Scientist: A glutamate sits on a strand near the end of this target, close to a leucine, putting a charge beside a greasy patch. The protein is a GNAT family N-acetyltransferase from Flavobacteriia, possibly just one domain of it.

The target sequence: MKVPTKGTAYADKELNNMYQAYSVPRSKYFVVEFGDQILGGAGIMPLNREAENICELQKMYLHPKARGKGVGSNLLKLCLSFARENNFSLCYLETMPYMLDAQELYRKNGFVYINKPMGDTGHYSCSVWMTKEL

The starting nanobody: QVQLVESGGGLVQAEGSLRLSCLVSGDDLSKFFAGWYRQAPGKQREFVARITSKGRTFYADSVRGRFTISKDNSKKTLYLQMGSLQPEDTAVYYCRLISRGMYWGQGTQVTVSS

Predicted starting complex, target first:
């Protein structure tokens, strides 16, 4: 008997990975759903390297189907509301120079560019850094 | 250009007190989150205290109740009042600005004798 588990097993694995990654105190990952499809997400995680009152916005993603409909702005606002409710005073993010639409979204939501990454550990996969006071 | 100059470090006996100062020039201190970090020999630099642009304060657990961060925006000066000092507080103390930019001071040595 053949069971079609590829889609189901994959979806369960992705959900389990997000639960495990965002199981620490003061963290949360939000998803964008349309029917049975996940079309995007973003998360807030404490930025341990810089102290307990700074968070990082992580893993911001929107499927092309969800773009241009205000979903990104709403998702970001949910993340920032969560960050304020959890006593963070500064939100930090890293992104790539070529992610212009994302940078515009962040800028329109009050993020400003900064001249160095937060932390000194040599994590240089991203070269655009931004912060927002909460 | 933004510059941060720390002062007030020195040698002090255990249980003593020191007040560190950080003079900020080249921009308006009131617009930044400002803080103190320290680095003991052979250790990673660690957070000590922060004051936000709105005046809210945060402390590392190791210094809570003994240290007080404050600022005087008119004098462009950030302070760290350190009390009940212990040998474990021996470090180079750095002033830092964040939020609208990232800046470090050059550091001031604090040495607590046993």
């Amino acid at each position: 008997m053949k069971v079609p588990t590829k889609g189901t097993a994959y979806a369960d694995k992705e959900l389990n990975n997000m639960y495990q990654a965002y199981s620490v105190p003061r963290s949360k990952y939000f998803v964008v759903e349309f029917g049975d499809q996940i079309l995007g997400g973003a998360g807030i995680m404490p930025l341990n390297r810089e102290a307990e009152n700074i968070c990082e916005l992580q893993k911001m993603y929107l499927h092309p189907k969800a773009r241009g409909k205000g979903v990104g702005s709403n998702l970001l606002k949910l993340c920032l509301s969560f960050a304020r409710e959890n006593n963070f005073s500064l939100c930090y993010l890293e992104t790539m120079p070529y992610m212009l639409d994302a940078q515009e979204l962040y800028r329109k939501n009050g993020f400003v560019y900064i001249n160095k990454p937060m932390g000194d550990t040599g994590h240089y996969s991203c070269s655009v850094w931004m912060t927002k006071e909460l | 250009q933004v510059q941060l100059v720390e002062s007030g470090g020195g040698l002090v006996q255990a249980e003593g007190s020191l007040r560190l100062s950080c003079l900020v020039s080249g921009d308006d201190l009131s617009k930044f989150f400002a803080g103190w970090y320290r680095q003991a020999p052979g250790k990673q630099r660690e957070f000590v205290a922060r004051i936000t642009s709105k005046g809210r304060t945060f402390y590392a657990d190791s210094v809570r109740g003994r240290f007080t961060i404050s600022k005087d925006n008119s004098k462009k000066t950030l302070y760290l009042q350190m009390g009940s000092l212990q040998p474990e507080d021996t470090a180079v103390y750095y002033c830092r600005l964040i939020s609208r930019g990232m800046y470090w001071g050059q550091g001031t040595q604090v040495t607590v004798s046993s």

How do they meet?

Colleague: All the structures and outcomes here are computed, and no affinity has been measured. Numbering runs sequentially along each chain, without an antibody scheme. The glutamate is the target's Glu133, and the nanobody's Phe33 rests against it and Leu90. CDR2 reaches the target's loops around Asn53 and Asn87, while CDR3 lies along Ile114 to Met118. Each step mutates the parent, the best nanobody so far.

Scientist: Does phenylalanine in place of Ser99, with isoleucine in place of Arg100, weaken binding?

Colleague: Yes, the prediction is much weaker, with no reliable pose. In the parent's CDR3, the Ser99 backbone hydrogen-bonds to the target's Thr131, and Arg100 grazes Ile114. Two greasy side chains may suit this loop poorly, but neither can be blamed alone.

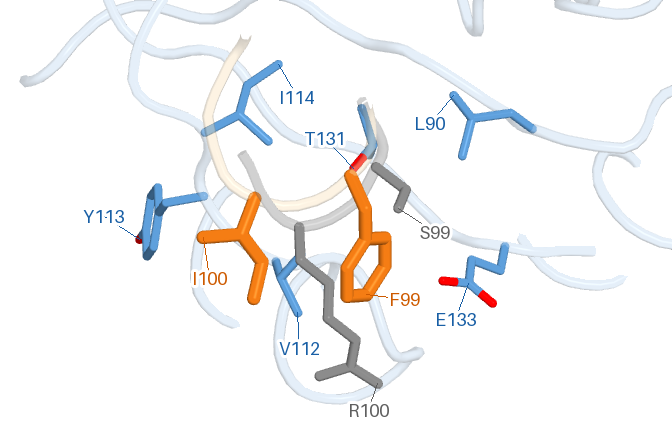
Phe99 and Ile100 overlaid on the parent's pose near the target's Ile114 and Thr131, with old side chains gray, new ones orange and target residues blue. Throughout, dashed lines are the polar contacts of just the one model drawn; the text counts only contacts that most of the models share.

Scientist: Suppose I skip phenylalanine in place of Arg56 and leucine in place of Ile98. Would I miss a better binder?

Colleague: No, predicted binding declines, and the pose is uncertain. Arg56 hydrogen-bonds to the target's Asn87, which a phenyl ring cannot do. Ile98 packs against the target's Leu90 and Met118, where leucine would offer similar grease in a different shape.

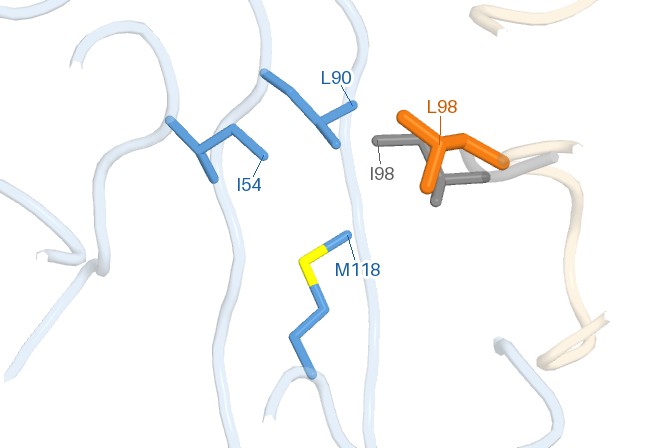
Leu98 overlaid on the parent's pose, with the target's Ile54, Leu90 and Met118.

Scientist: Is tyrosine in place of Arg50, with lysine in place of Arg96, harmful or helpful?

Colleague: Very harmful, apparently: the model finds no convincing placement. Arg50 hydrogen-bonds to the target's Asn53 and Glu50 backbone and lies against Ile54, while Arg96 forms a salt bridge with Glu50. Neither replacement has arginine's fan of hydrogen-bond donors, which may matter beside this polar loop.

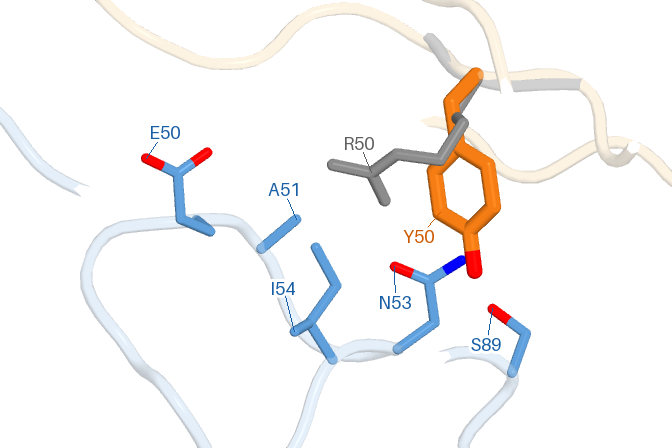
Tyr50 overlaid on the parent's pose, with the target's Glu50, Asn53 and Ile54.

Scientist: Do methionine in place of Phe33 and proline in place of Gly101 make a weaker binder?

Colleague: Yes, far weaker in the prediction, which settles on no pose. Phe33, in CDR1, covers the target's Ser89, Leu90 and Glu133, and Gly101 brushes Ile114 and Asn115. Methionine is floppier than the ring, and proline restricts the backbone, so either could be responsible.

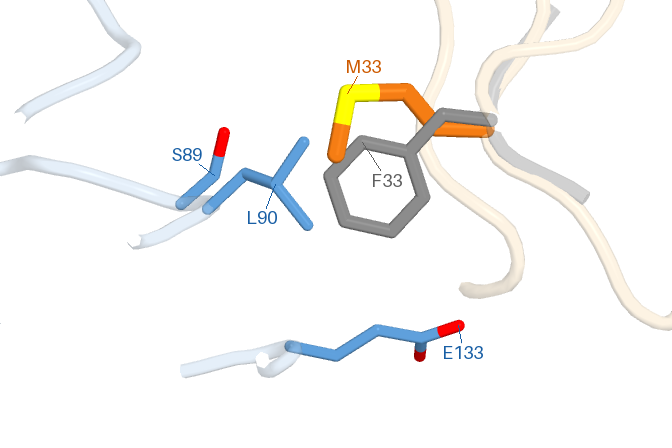
Met33 overlaid on the parent's pose, with the target's Ser89, Leu90 and Glu133.

Scientist: I'm tempted to drop valine in place of Phe33 with leucine in place of Thr52. Would I lose anything?

Colleague: Yes, keep it; it is predicted to bind better and becomes the parent. Val33 still packs against the target's Leu90 and Glu133, but gives up Ser89. Where Thr52 only skimmed Ser89, Leu52 leans on Glu133.

The pose shifts too. The nanobody gains hydrogen bonds from Arg50 to Ser89, from the Ser53 backbone to Glu133, and from Arg56 to the Leu134 backbone. It loses Phe58's packing on Asn53 and Ser99's bond to Thr131. Moving bulk from position 33 to 52 may let CDR2 settle against the strand.

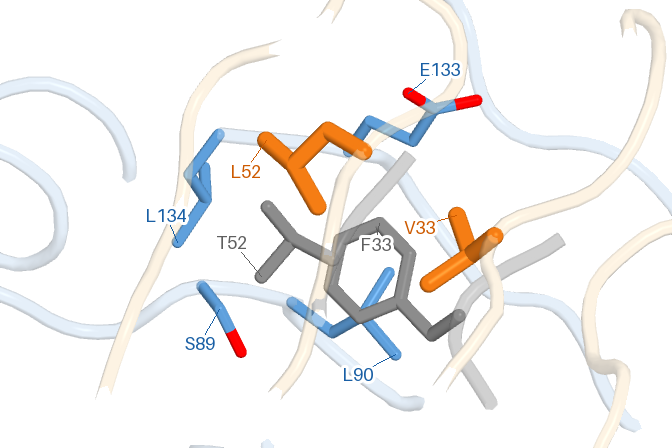
Val33 and Leu52 with the target's Ser89, Leu90, Glu133 and Leu134.

Scientist: Does glutamine in place of Val33, with arginine in place of Lys54, hurt or help?

Colleague: It is predicted to hurt badly, leaving no dependable pose. Glutamine would bring a polar amide to where Val33 meets the target's Leu90, a plausible mismatch. Lys54 hardly reaches Glu133, so its contacts say little about arginine's part.

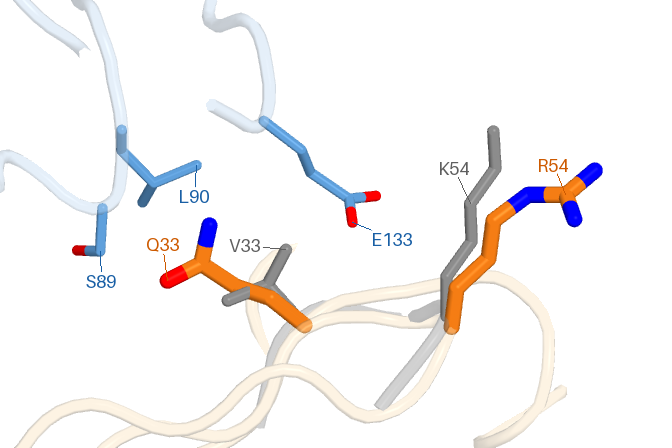
Gln33 and Arg54 overlaid on the parent's pose, with the target's Leu90 and Glu133.

Scientist: Would glycine in place of Leu52 and proline in place of Gly101 weaken it?

Colleague: Yes, greatly, according to the model, and the placement is unresolved. Glycine removes the side chain that lies on the target's Glu133. Proline again might distort CDR3 beside Asn115, though it never appears without another mutation.

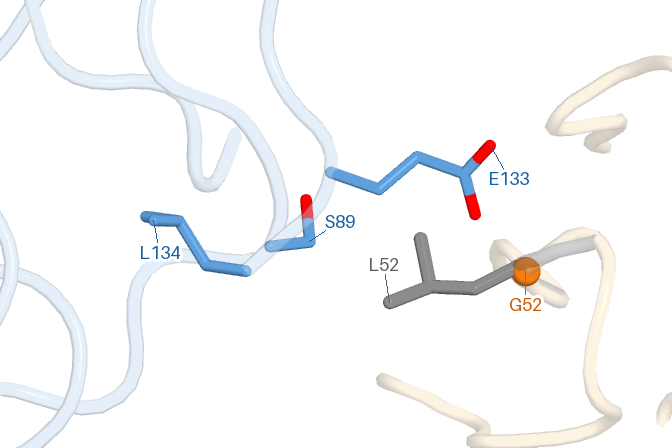
Gly52 overlaid on the parent's pose, with the target's Ser89, Glu133 and Leu134.

Scientist: If I leave out phenylalanine in place of Ile98 with glutamate in place of Ser99, do I miss an improvement?

Colleague: No, computed binding falls steeply, without a trustworthy pose. A ring may be too big for Ile98's spot against the target's Leu90 and Met118. Glutamate would also put a charge where Ser99 lightly touches Val112, Tyr113, Ile114 and Thr131.

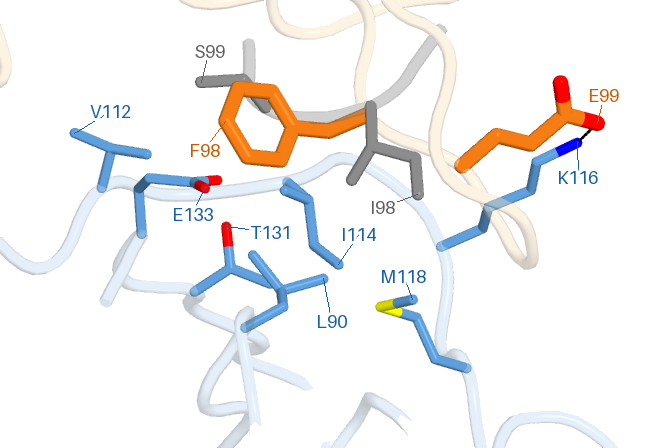
Phe98 and Glu99 with the target's Leu90, Ile114, Met118 and Thr131.

Scientist: Harmful or helpful: tyrosine in place of both Val33 and Leu52?

Colleague: Strongly harmful, the prediction suggests, with no clear docking. Both parent residues pack on the target's Glu133, so two rings could crowd each other. The starting design accommodates a ring at 33, but with the small Thr52 alongside.

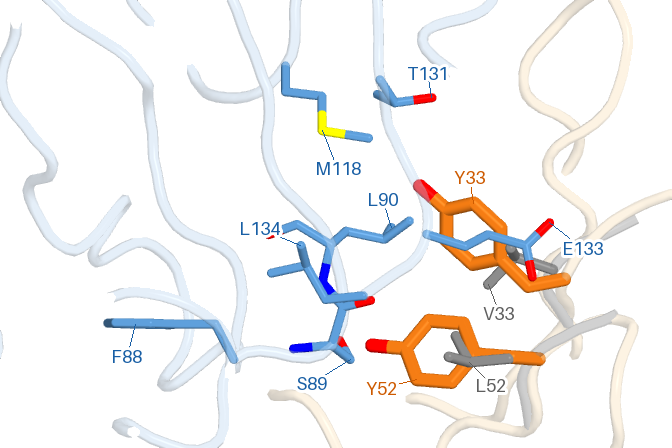
Tyr33 and Tyr52 overlaid on the parent's pose, with the target's Ser89, Leu90 and Glu133.

Scientist: Is binding weaker with glutamine in place of Phe58 and phenylalanine in place of Tyr59?

Colleague: Yes, it is expected to be much weaker, and no firm pose emerges. Phe58 spreads across the target's Asn87, Phe88 and Ser89, and glutamine lacks that broad, flat face. Tyr59 has no lasting target contact, so I suspect position 58, without proof.

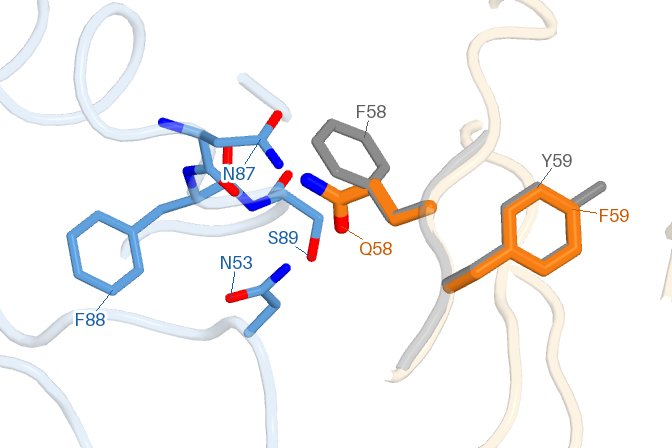
Gln58 and Phe59 overlaid on the parent's pose, with the target's Asn87, Phe88 and Ser89.

Scientist: Would dropping glutamine in place of Arg96 with serine in place of Gly101 cost me a better binder?

Colleague: It would: predicted binding improves, and this is the new parent. Gly101 only grazed the target's Asn115, whereas Ser101 hydrogen-bonds to it. Gln96 makes no stable contact, giving up a salt bridge that in this parent runs to the target's Glu52, and the nanobody's Met102 comes off Ile114. The new hydrogen bond may outweigh those losses, although the mutations aren't separated.

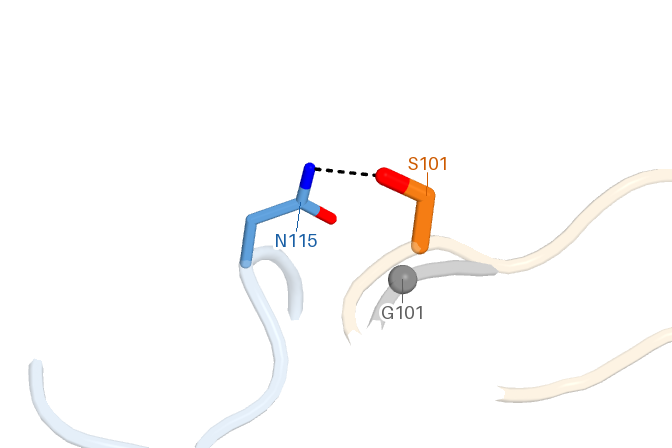
Ser101 with the target's Asn115.

Scientist: Is aspartate in place of Ser53, with glutamine in place of Ser101, bad or good for binding?

Colleague: Very bad, by the prediction, with no credible pose. Ser53 hydrogen-bonds to the target's Glu133 through both backbone and side chain, and aspartate would set like charges together. Glutamine may also be too long to reproduce Ser101's bond to Asn115.

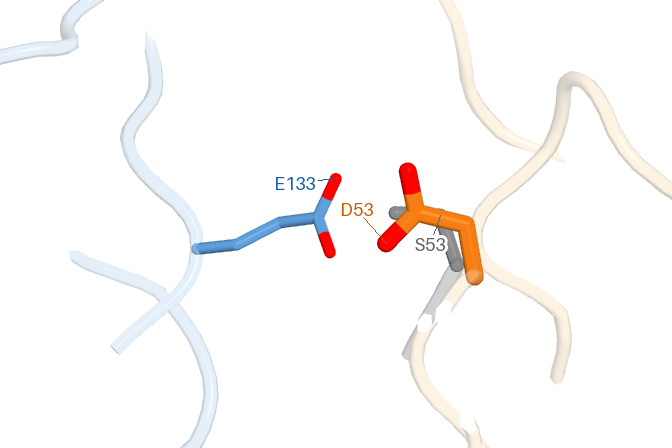
Asp53 overlaid on the parent's pose, with the target's Glu133.

Scientist: Does isoleucine in place of Thr57, with arginine in place of Gln96, weaken the binder?

Colleague: No, it is predicted to strengthen it, and both mutations carry forward. The restored Arg96 forms a salt bridge with the target's Glu50, and Met102 regains Ile114. Neither threonine nor isoleucine at 57 holds a target contact. Arginine is therefore the likelier contributor, though an indirect effect of Ile57 remains possible.

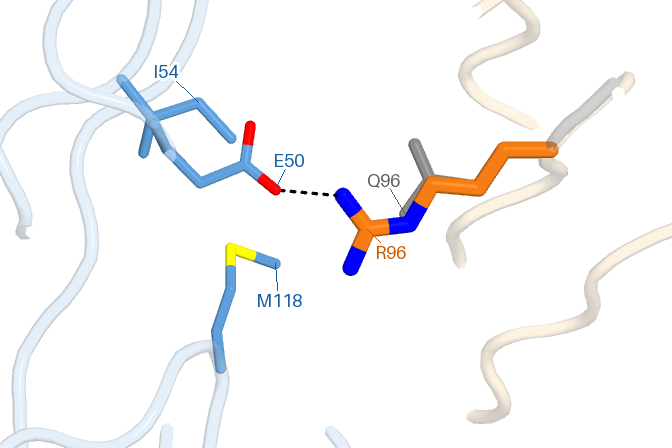
Arg96 with the target's Glu50, Ile54 and Met118.

Scientist: I could set aside isoleucine in place of Phe58 with histidine in place of Arg100. Would I be overlooking a stronger binder?

Colleague: No, modelled binding drops sharply. Ile58 keeps the target's Ser89 but loses Asn87 and Phe88, and the framework's Tyr37 loses its hydrogen bond and packing with Glu50. His100 preserves Arg100's backbone-to-backbone bond with Asn115, which points toward the missing ring as the trouble.

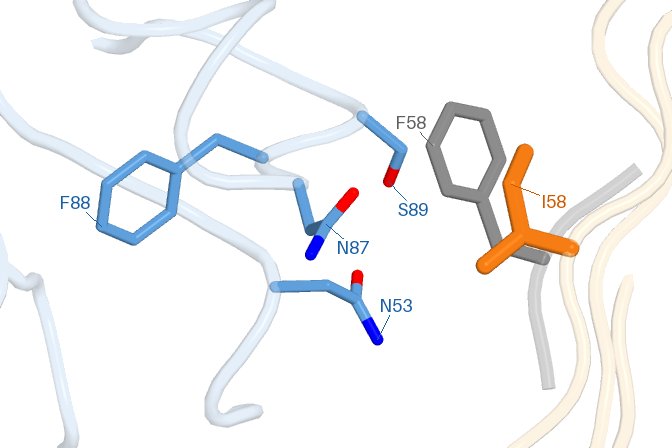
Ile58 with the target's Asn87, Phe88 and Ser89.

Scientist: Is tyrosine in place of both Leu52 and Phe58 harmful or helpful?

Colleague: Severely harmful in the model, which cannot place it with confidence. Tyr58 only adds a hydroxyl to the ring lying on the target's Asn87 to Ser89. Tyr52 adds considerable bulk at Glu133, and it features in the earlier tyrosine pair too, so crowding there seems plausible.

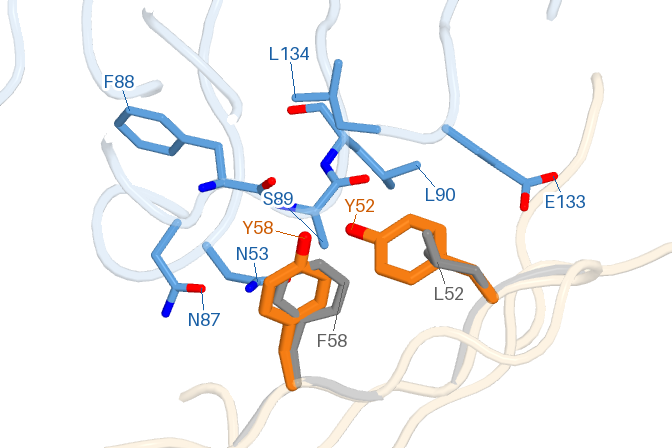
Tyr52 and Tyr58 overlaid on the parent's pose, with the target's Asn87, Phe88, Ser89 and Glu133.

Scientist: Do tyrosine in place of Arg96 and histidine in place of Arg100 weaken binding?

Colleague: Yes, the predicted loss is large, and the pose is in doubt. Tyrosine cannot form the salt bridge to the target's Glu50. Yet glutamine was tolerated without it, so the ring's bulk may matter, as may His100, even though the parent's bond from that position to Asn115 uses only backbone.

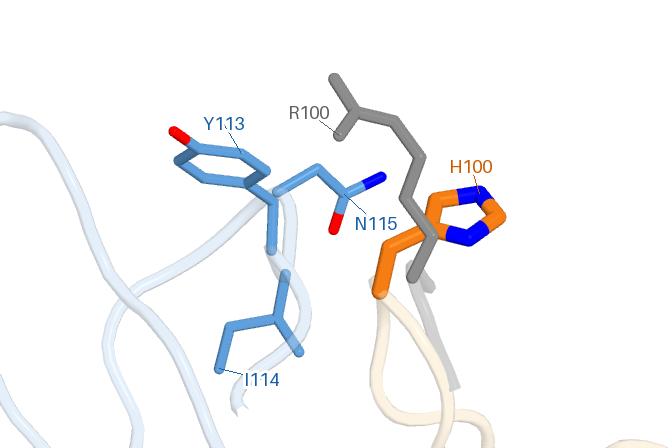
His100 overlaid on the parent's pose, with the target's Tyr113, Ile114 and Asn115.

Scientist: Would I miss a gain by dropping lysine in place of Arg96 with tyrosine in place of Ser99?

Colleague: No, binding is predicted to decline. Lys96 keeps the charge but has no steady hold on the target's Glu50, and Met102 again leaves Ile114. Arginine's extra reach may be what makes the bridge. Tyr99, like serine, merely brushes the target's Tyr113 and Ile114.

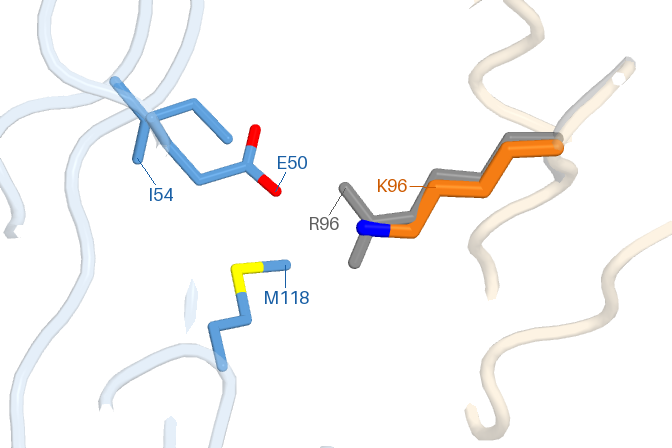
Lys96 with the target's Glu50, Ile54 and Met118.

Scientist: Does threonine in place of Val33, with lysine in place of Arg50, harm or help?

Colleague: It apparently does great harm, with no secure pose predicted. Threonine matches valine's shape but brings a hydroxyl toward the target's Leu90. Lysine may be unable to span Asn53 and Ser89 as Arg50 does. Either could explain it.

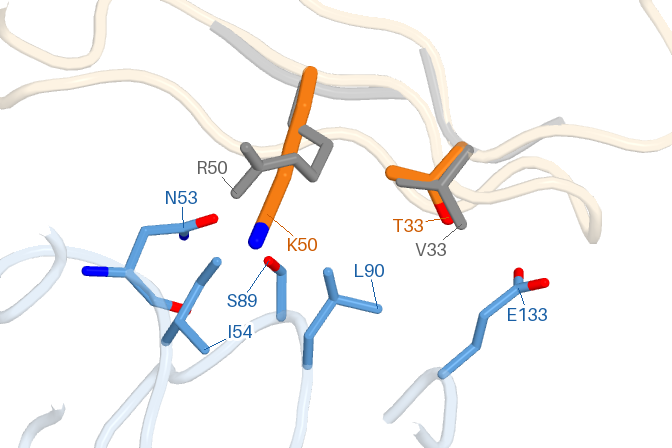
Thr33 and Lys50 overlaid on the parent's pose, with the target's Asn53, Ser89, Leu90 and Glu133.

Scientist: Which design comes out best overall?

Colleague: The one carrying Val33, Leu52, Ile57 and Ser101, with Arg96 restored. It is predicted to bind far better than the start, through a confidently modelled interface.

Its sequence: QVQLVESGGGLVQAEGSLRLSCLVSGDDLSKFVAGWYRQAPGKQREFVARILSKGRIFYADSVRGRFTISKDNSKKTLYLQMGSLQPEDTAVYYCRLISRSMYWGQGTQVTVSS

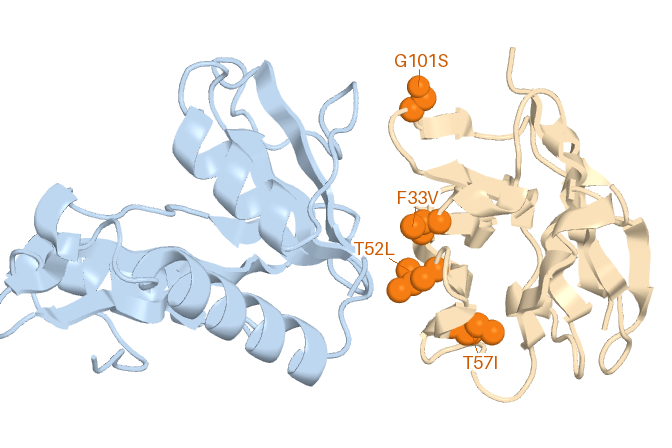
The whole final complex, with the target pale blue, the nanobody pale orange and side chains that differ from the start as orange spheres.

Scientist: So what does this target want from a binder?

Colleague: Around the target's Leu90 and Glu133, the predictions favor compact, nonpolar Val33 paired with Leu52, plus Ser53 as a small hydrogen-bond donor. The binder's Arg56 bonds to the backbone of Leu134 next door, and Phe58 supplies a flat ring over Asn87 to Ser89.

For the target's polar loops, they favor Arg50 toward Asn53 and Ser89, and Arg96 and Tyr37 toward Glu50, with Phe47 resting on Asn53. In CDR3, they favor aliphatic Ile98 and Met102 against the target's Met118, with Met102 also covering Ile114 and Lys116, while Ser101 and the Arg100 backbone hydrogen-bond to Asn115.

They disfavor polar residues at 33, glycine or tyrosine at 52, an acid at 53, losing the ring at 58, proline at 101, and lysine standing in for arginine at 50 or 96. Since the mutations all come in pairs, each of these preferences is an inference.